The target is a Rap1a immunity protein domain-containing protein from Erythrobacteraceae.

Target sequence: MYRHILGGIAALTFATSAQAGPADVNAQAFYVDAVELVDKGMGALFDKRTKPRMAQLKAAGQLAREENEAGKAKGKPVYCVSEAERKKGLDAKSAVRILGALPESDRRKMTLAQAWRAALIREYPCR

Starting minibinder sequence: SVEAELAEFERDFKAVTARYRRFLRRVASGKSGQTPAELAAEHAEEARQLHRVLKKYIRGFIL

Predicted starting complex, target first:
Amino acid sequence: MYRHILGGIAALTFATSAQAGPADVNAQAFYVDAVELVDKGMGALFDKRTKPRMAQLKAAGQLAREENEAGKAKGKPVYCVSEAERKKGLDAKSAVRILGALPESDRRKMTLAQAWRAALIREYPCR
Amino acid sequence: SVEAELAEFERDFKAVTARYRRFLRRVASGKSGQTPAELAAEHAEEARQLHRVLKKYIRGFIL
Repeated sequence: MYRHILGGIAALTFATSAQAGPADVNAQAFYVDAVELVDKGMGALFDKRTKPRMAQLKAAGQLAREENEAGKAKGKPVYCVSEAERKKGLDAKSAVRILGALPESDRRKMTLAQAWRAALIREYPCR
Repeated sequence: SVEAELAEFERDFKAVTARYRRFLRRVASGKSGQTPAELAAEHAEEARQLHRVLKKYIRGFIL
């Protein structure tokens, strides 16, 4: 009787339950599209990239915000946004500018989640 | 929830798109009777609608 003994290995690696999410896209690929979409102005309404790129940015922003709120609860925020800055918020052009302030080499190596987090740290430093 | 907020964005985005498409059809018809200045002002209003929708969802979700 031959049996396949490798079954126990797969159970240990439950990491496959974590799937790539919208924020796991390459940051440079996102940035190039975001620049083009902002430059299109009203043409972005008819561009098929707009909805998925907005969903990706939203996911990256929520991950960063969740991390920062958890950090603030421990006295260790990742980035520091004043109440006035939070109320002012960001528009699409400003979001692209903030992401663009990172070196291109960094955006090439990062997911959008990683790059957006780094961009917030750069734009909203804690002191 | 994230899903509900994204669905709301998609509804708002679709509404702005439909509104802008109607504006473009009016312009293309040549029957609006509007001056170039009036058409530019209407186009600026459509752009403000798009800007408002994008700002709403970016502000709410990334700071």

All structures and binding effects described here are computed, and experiments might show something different.

## Step 1: positions 54 and 57

The starting design, the first parent, receives p.Leu54Ser and p.Tyr57Lys in helix 2. Both original residues graze target Met54, and Leu54 also grazes target Ala92. The predicted effect is strongly negative. The variant cannot be placed reliably on the target, so its contacts are unknown. Replacing two bulky side chains with more polar ones may remove support for the interface or the fold.

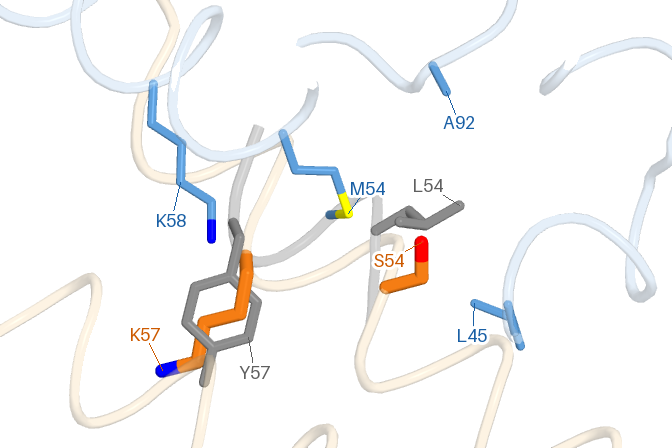
Changes p.Leu54Ser and p.Tyr57Lys, with old side chains in gray, new ones in orange, and target Leu45, Met54, Lys58 and Ala92 in blue. Dashes in these pictures mark polar contacts in a single prediction; the text follows the consensus of the predictions, so the two can differ.

## Step 2: positions 6 and 57

This step pairs p.Leu6Phe with p.Tyr57Glu. In the parent, Leu6 of helix 1 rests against target Ala55, while Tyr57 lightly touches target Met54. Again the predicted effect is strongly negative, and no dependable binding arrangement emerges. Both variants so far put a charge at binder position 57, a plausible shared cause that neither isolates.

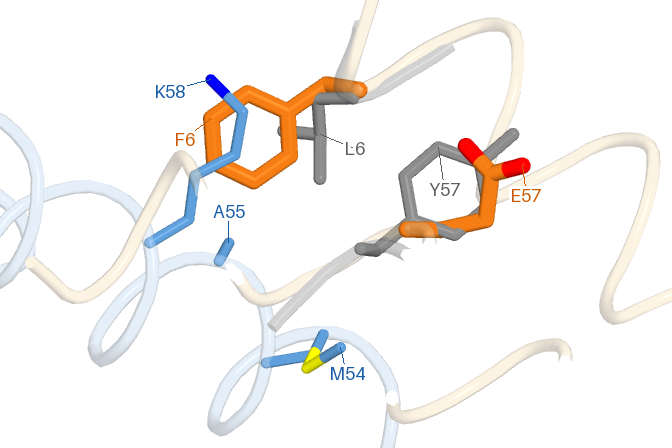
The p.Leu6Phe and p.Tyr57Glu variant laid onto the parent's pose, beside target Met54, Ala55 and Lys58.

## Step 3: positions 46 and 63

The changes are p.Glu46Ile in helix 2 and p.Leu63Ser at the end of the terminal loop. Glu46 only brushes target Met42, whereas Leu63 contacts target Val81, Arg86, Gly89, Leu90 and Tyr124. The predicted effect is positive, and this variant becomes the parent.

Ile46 packs against target Met42, and Ser63 hydrogen-bonds to target Arg65. Binder Ile62 takes over contact with target Val81 and Gly89, although binder Arg59 and Gly60 lose hydrogen bonds. The gain could come from giving methionine a nonpolar partner, from the rearranged loop, or both.

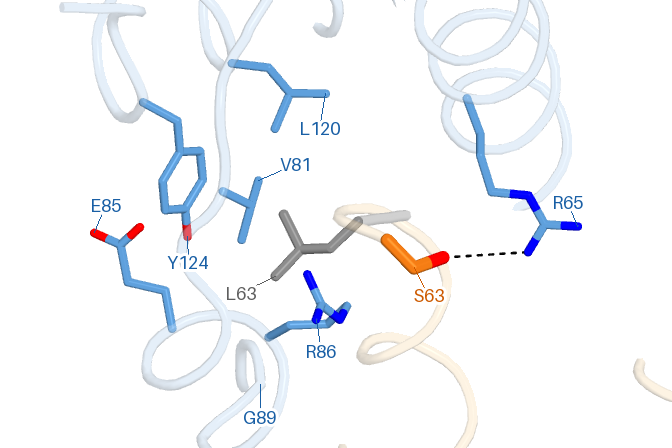
Change p.Leu63Ser among target residues including Arg65, Val81, Arg86 and Tyr124.

## Step 4: positions 13 and 49

Next come p.Phe13Leu and p.Gln49Asp. Phe13, in helix 1, lies against target Leu45, Thr50 and Lys51, while Gln49, in helix 2, has no lasting target contact. The pair has a negative predicted effect and is dropped. Leu13 keeps two of the ring's partners but loses target Thr50, and Asp49 stays off the interface. Reduced coverage is a likely cause, though the added charge may also matter.

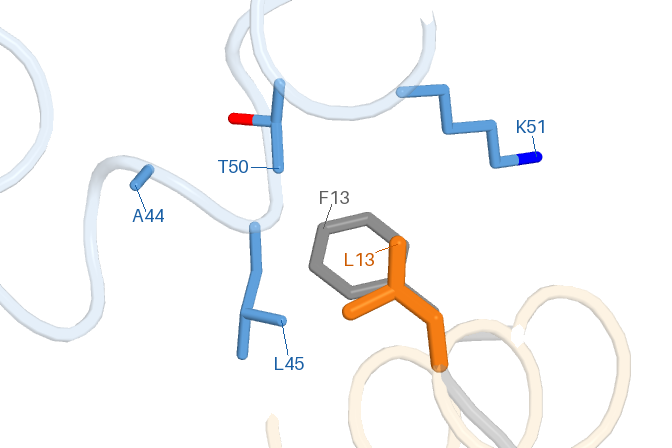
Change p.Phe13Leu with target Ala44, Leu45, Thr50 and Lys51.

## Step 5: positions 58 and 59

Where helix 2 meets the loop, the binder receives p.Ile58Arg and p.Arg59Lys. Ile58 sits against target Met54, Leu90 and Ala92, and Arg59 skims target Arg86 and Leu90. Here the predicted effect is strongly negative. Arg58 turns to target Asp91 and hydrogen-bonds to the backbone of target Leu90, while Lys59 finds no stable partner. These polar interactions probably fail to repay the lost hydrophobic packing.

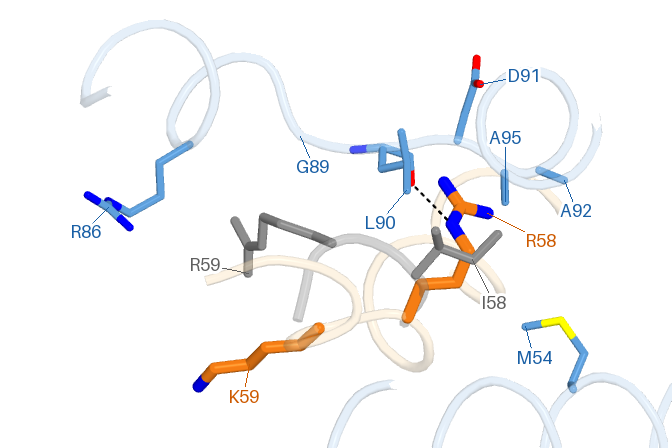
Changes p.Ile58Arg and p.Arg59Lys near target Met54, Arg86, Leu90, Asp91 and Ala92.

## Step 6: position 9

A single change, p.Phe9Val, replaces a helix 1 ring that leans on target Lys51 and Met54. Its predicted effect is negative. Val9 holds neither contact, and the salt bridge from binder Glu5 to target Lys58 disappears. Valine appears too short for this site, and new contacts from binder Phe13, His51 and Tyr57 do not make up the difference.

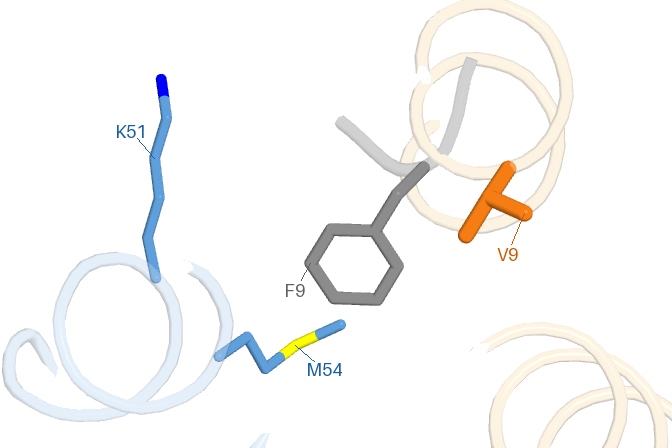
Change p.Phe9Val beside target Lys51 and Met54.

## Step 7: position 9 again

With p.Phe9Tyr, the same ring, still against target Lys51 and Met54 in the parent, acquires a hydroxyl. The predicted effect is strongly negative. Tyr9 retains only target Met54. Further along the helix, binder Phe13 loses target Lys51, and binder Val16 and Thr17 lose target Leu45. The hydroxyl may be hard to accommodate, shifting the helix against the target.

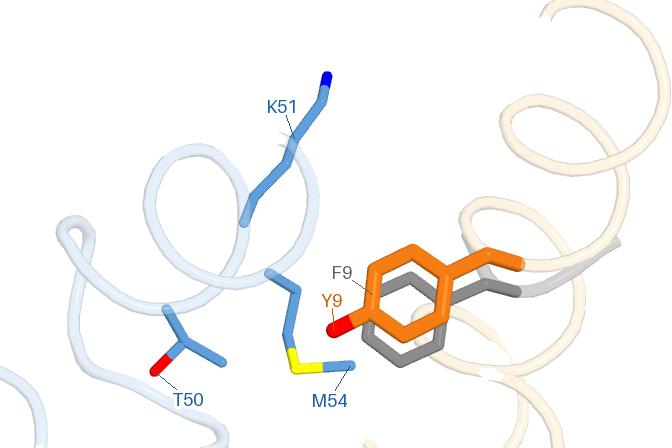
Change p.Phe9Tyr beside target Thr50, Lys51 and Met54.

## Step 8: position 24

The change p.Leu24Phe alters a helix 1 residue that meets target Phe46. A strongly negative predicted effect follows. Phe24 makes no persistent target contact, so the two rings do not pair. Leucine's shape probably fits where a larger, flat ring cannot, although this lost contact hardly explains the size of the effect.

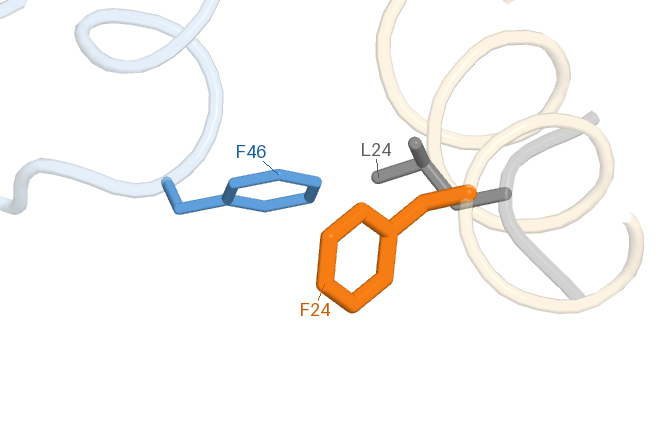
Change p.Leu24Phe with target Phe46.

## Step 9: positions 61 and 62

The loop receives p.Phe61Tyr and p.Ile62Met. Phe61 contacts target Leu57, Lys58, Gly61 and Trp116, and Ile62 contacts target Val81, Gly89, Leu90 and Tyr124. The predicted effect is roughly neutral, and the parent is retained. Tyr61 trades target Leu57 and Trp116 for Gln62, while Met62 keeps target Leu90 and Tyr124. Gains elsewhere, such as binder Ile58 reaching target Leu57, may balance the losses.

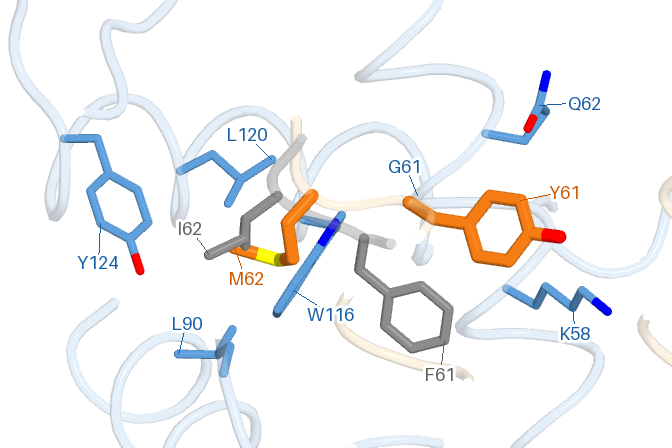
Changes p.Phe61Tyr and p.Ile62Met near target Lys58, Gln62, Leu90, Trp116 and Tyr124.

## Step 10: position 58

The change p.Ile58Leu moves the branch point of a side chain lodged against target Met54, Leu90 and Ala92. Its predicted effect is positive, and it is carried forward. Leu58 keeps target Met54 and Ala92 and reaches target Leu57 in place of Leu90. Binder Tyr57 gains contact with target Ala55 and a backbone hydrogen bond to target Lys58, while the start of helix 1 loses some packing. Since the two side chains are nonpolar isomers, the benefit probably reflects shape or leucine's greater preference for helices.

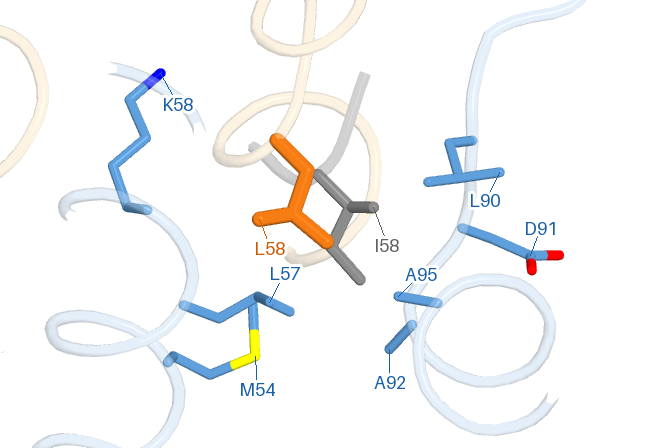
Change p.Ile58Leu among target residues including Met54, Leu57, Leu90 and Ala92.

## Step 11: positions 17 and 54

This step combines p.Thr17Trp in helix 1 with p.Leu54Tyr in helix 2. In the parent, Thr17 touches target Phe46 and Leu54 touches target Met54. Together they have a negative predicted effect. Both contacts survive and Trp17 adds target Leu45, but binder Tyr57 loses target Ala55. The contacts do not clearly explain the result, though crowding by the larger rings is possible.

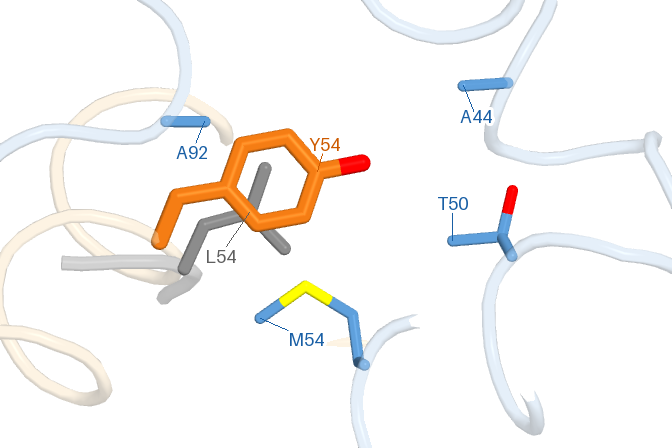
Change p.Leu54Tyr with target Ala44, Thr50, Met54 and Ala92.

## Step 12: position 61

In the loop, p.Phe61Val replaces a ring that now contacts target Leu57, Gly61, Leu90 and Trp116. The predicted effect is positive, making this the new parent. Val61 settles against target Lys58, Gly61 and Trp116, and its backbone hydrogen-bonds to that tryptophan. Binder Arg59 gains a backbone hydrogen bond to target Lys58, and binder Ile62 reaches target Leu120. The smaller side chain may let the loop's backbone approach more closely.

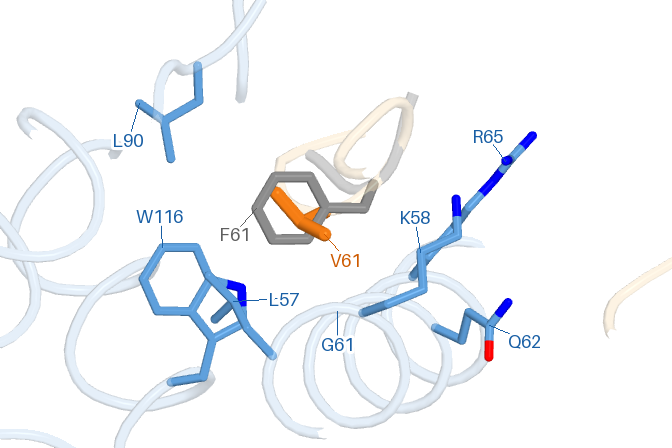
Change p.Phe61Val near target Leu57, Lys58, Gly61, Leu90 and Trp116.

## Step 13: positions 5 and 13

Helix 1 receives p.Glu5Val and p.Phe13Ile. Glu5 forms a salt bridge with target Lys58, and Phe13 covers target Leu45, Thr50 and Lys51. For this pair the predicted effect is strongly negative. Val5 and Ile13 keep only faint contact with target Lys58 and Leu45, respectively. Losing the charge pair, the ring's broad surface, or both could account for the result.

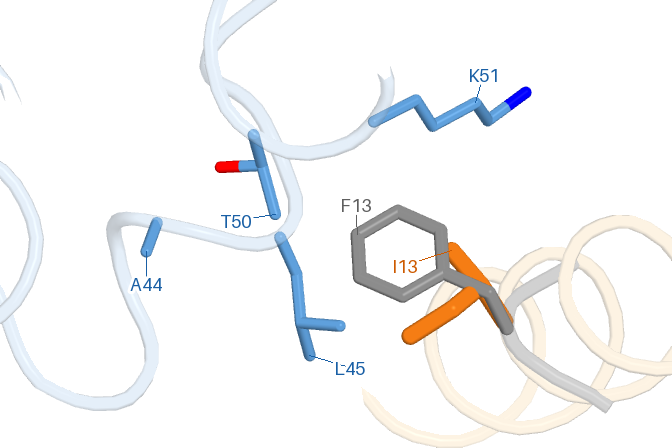
Change p.Phe13Ile with target Ala44, Leu45, Thr50 and Lys51.

## Step 14: position 16

The change p.Val16Ile adds one carbon to a helix 1 residue that just reaches target Leu45. The predicted effect is essentially neutral, so the parent stays. Ile16 packs more fully on that leucine, but binder Thr17 loses contact with it, and binder Ser63 leaves target Arg86. Packing seems to be redistributed without net gain.

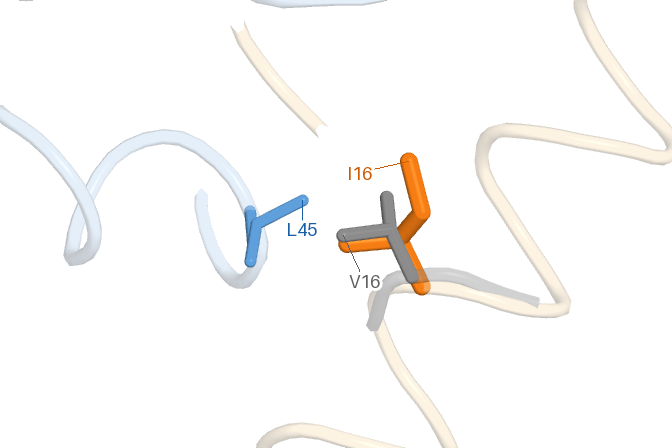
Change p.Val16Ile beside target Leu45.

## Step 15: positions 2 and 58

Here p.Val2Met accompanies p.Leu58Arg. Val2, at the start of helix 1, grazes target Gln62, and Leu58 rests on target Met54 and Leu57. The predicted effect is negative. Met2 spreads across target Lys58, Ala59 and Gln62. Arg58 contacts target Met54, Asp91 and Ala92 and again hydrogen-bonds to the backbone of target Leu90, but gives up target Leu57. As in step 5, binder Lys55 loses its hydrogen bond to target Lys88, suggesting that arginine disturbs this region, although it is never tested alone.

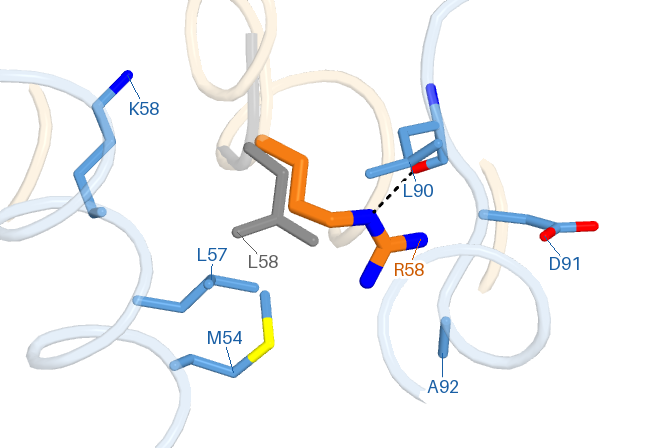
Change p.Leu58Arg near target Met54, Leu57, Leu90, Asp91 and Ala92.

## Step 16: positions 9 and 58

The changes are p.Phe9Tyr and p.Leu58Phe. Both parent residues touch target Met54, with Phe9 also on target Lys51 and Leu58 on target Leu57. The combination has a negative predicted effect. Tyr9 again keeps only target Met54, Phe58 moves to target Leu90, Asp91, Ala92 and Ala95, and binder Glu5 loses its salt bridge. Step 7 makes tyrosine a likely contributor. The milder outcome here cannot be credited to Phe58, because the parent also differs.

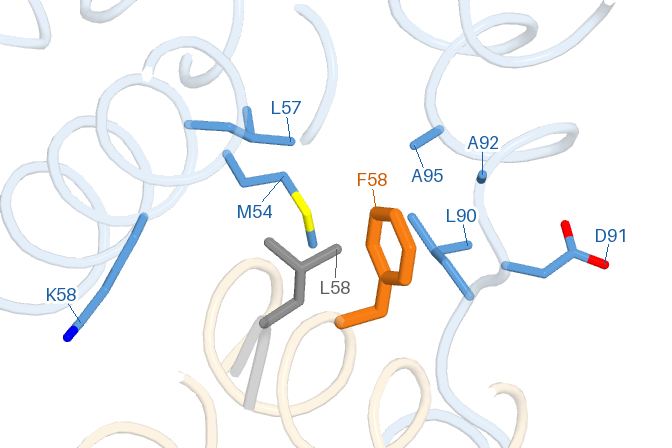
Change p.Leu58Phe near target Met54, Leu57, Leu90, Asp91, Ala92 and Ala95.

## The resulting design

The best design is that of step 12, which carries p.Glu46Ile, p.Ile58Leu, p.Phe61Val and p.Leu63Ser. Relative to the start, the predicted effect is strongly positive, and the interface is modelled with confidence.

Final sequence: SVEAELAEFERDFKAVTARYRRFLRRVASGKSGQTPAELAAEHAEIARQLHRVLKKYLRGVIS

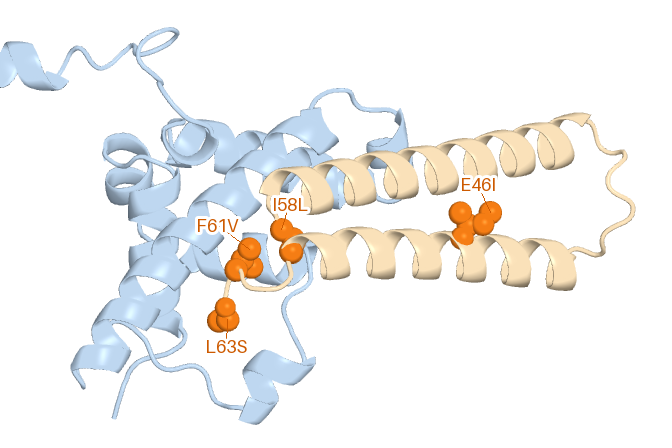
The final complex, with the target in pale blue, the binder in pale orange, and side chains that differ from the start as orange spheres.

## What the predictions favor

On helix 1, the predictions favor phenylalanine at position 9, against target Lys51 and Met54, and leucine at 24, against target Phe46. Paired changes suggest also keeping Phe13 and the salt bridge from Glu5 to target Lys58. Binder Thr17, Tyr20, Ile46 and Leu50 cover the hydrophobic patch of target Met42, Leu45 and Phe46, though their individual contributions are untested.

At the other end of the binder, the favored residues are leucine at 58, against target Met54 and Leu57, and a small nonpolar valine at 61, whose backbone bonds to target Trp116. Hydrophobic Ile62 lies against target Leu90, Leu120 and Tyr124, while position 63 can be small and polar.

The predictions argue against valine or tyrosine at binder position 9 and phenylalanine at 24. Less directly, they disfavor charges at 57 and 58, smaller side chains at 13, and serine or tyrosine at 54. Overall, they favor nonpolar side chains matched to the shape of each site over added bulk.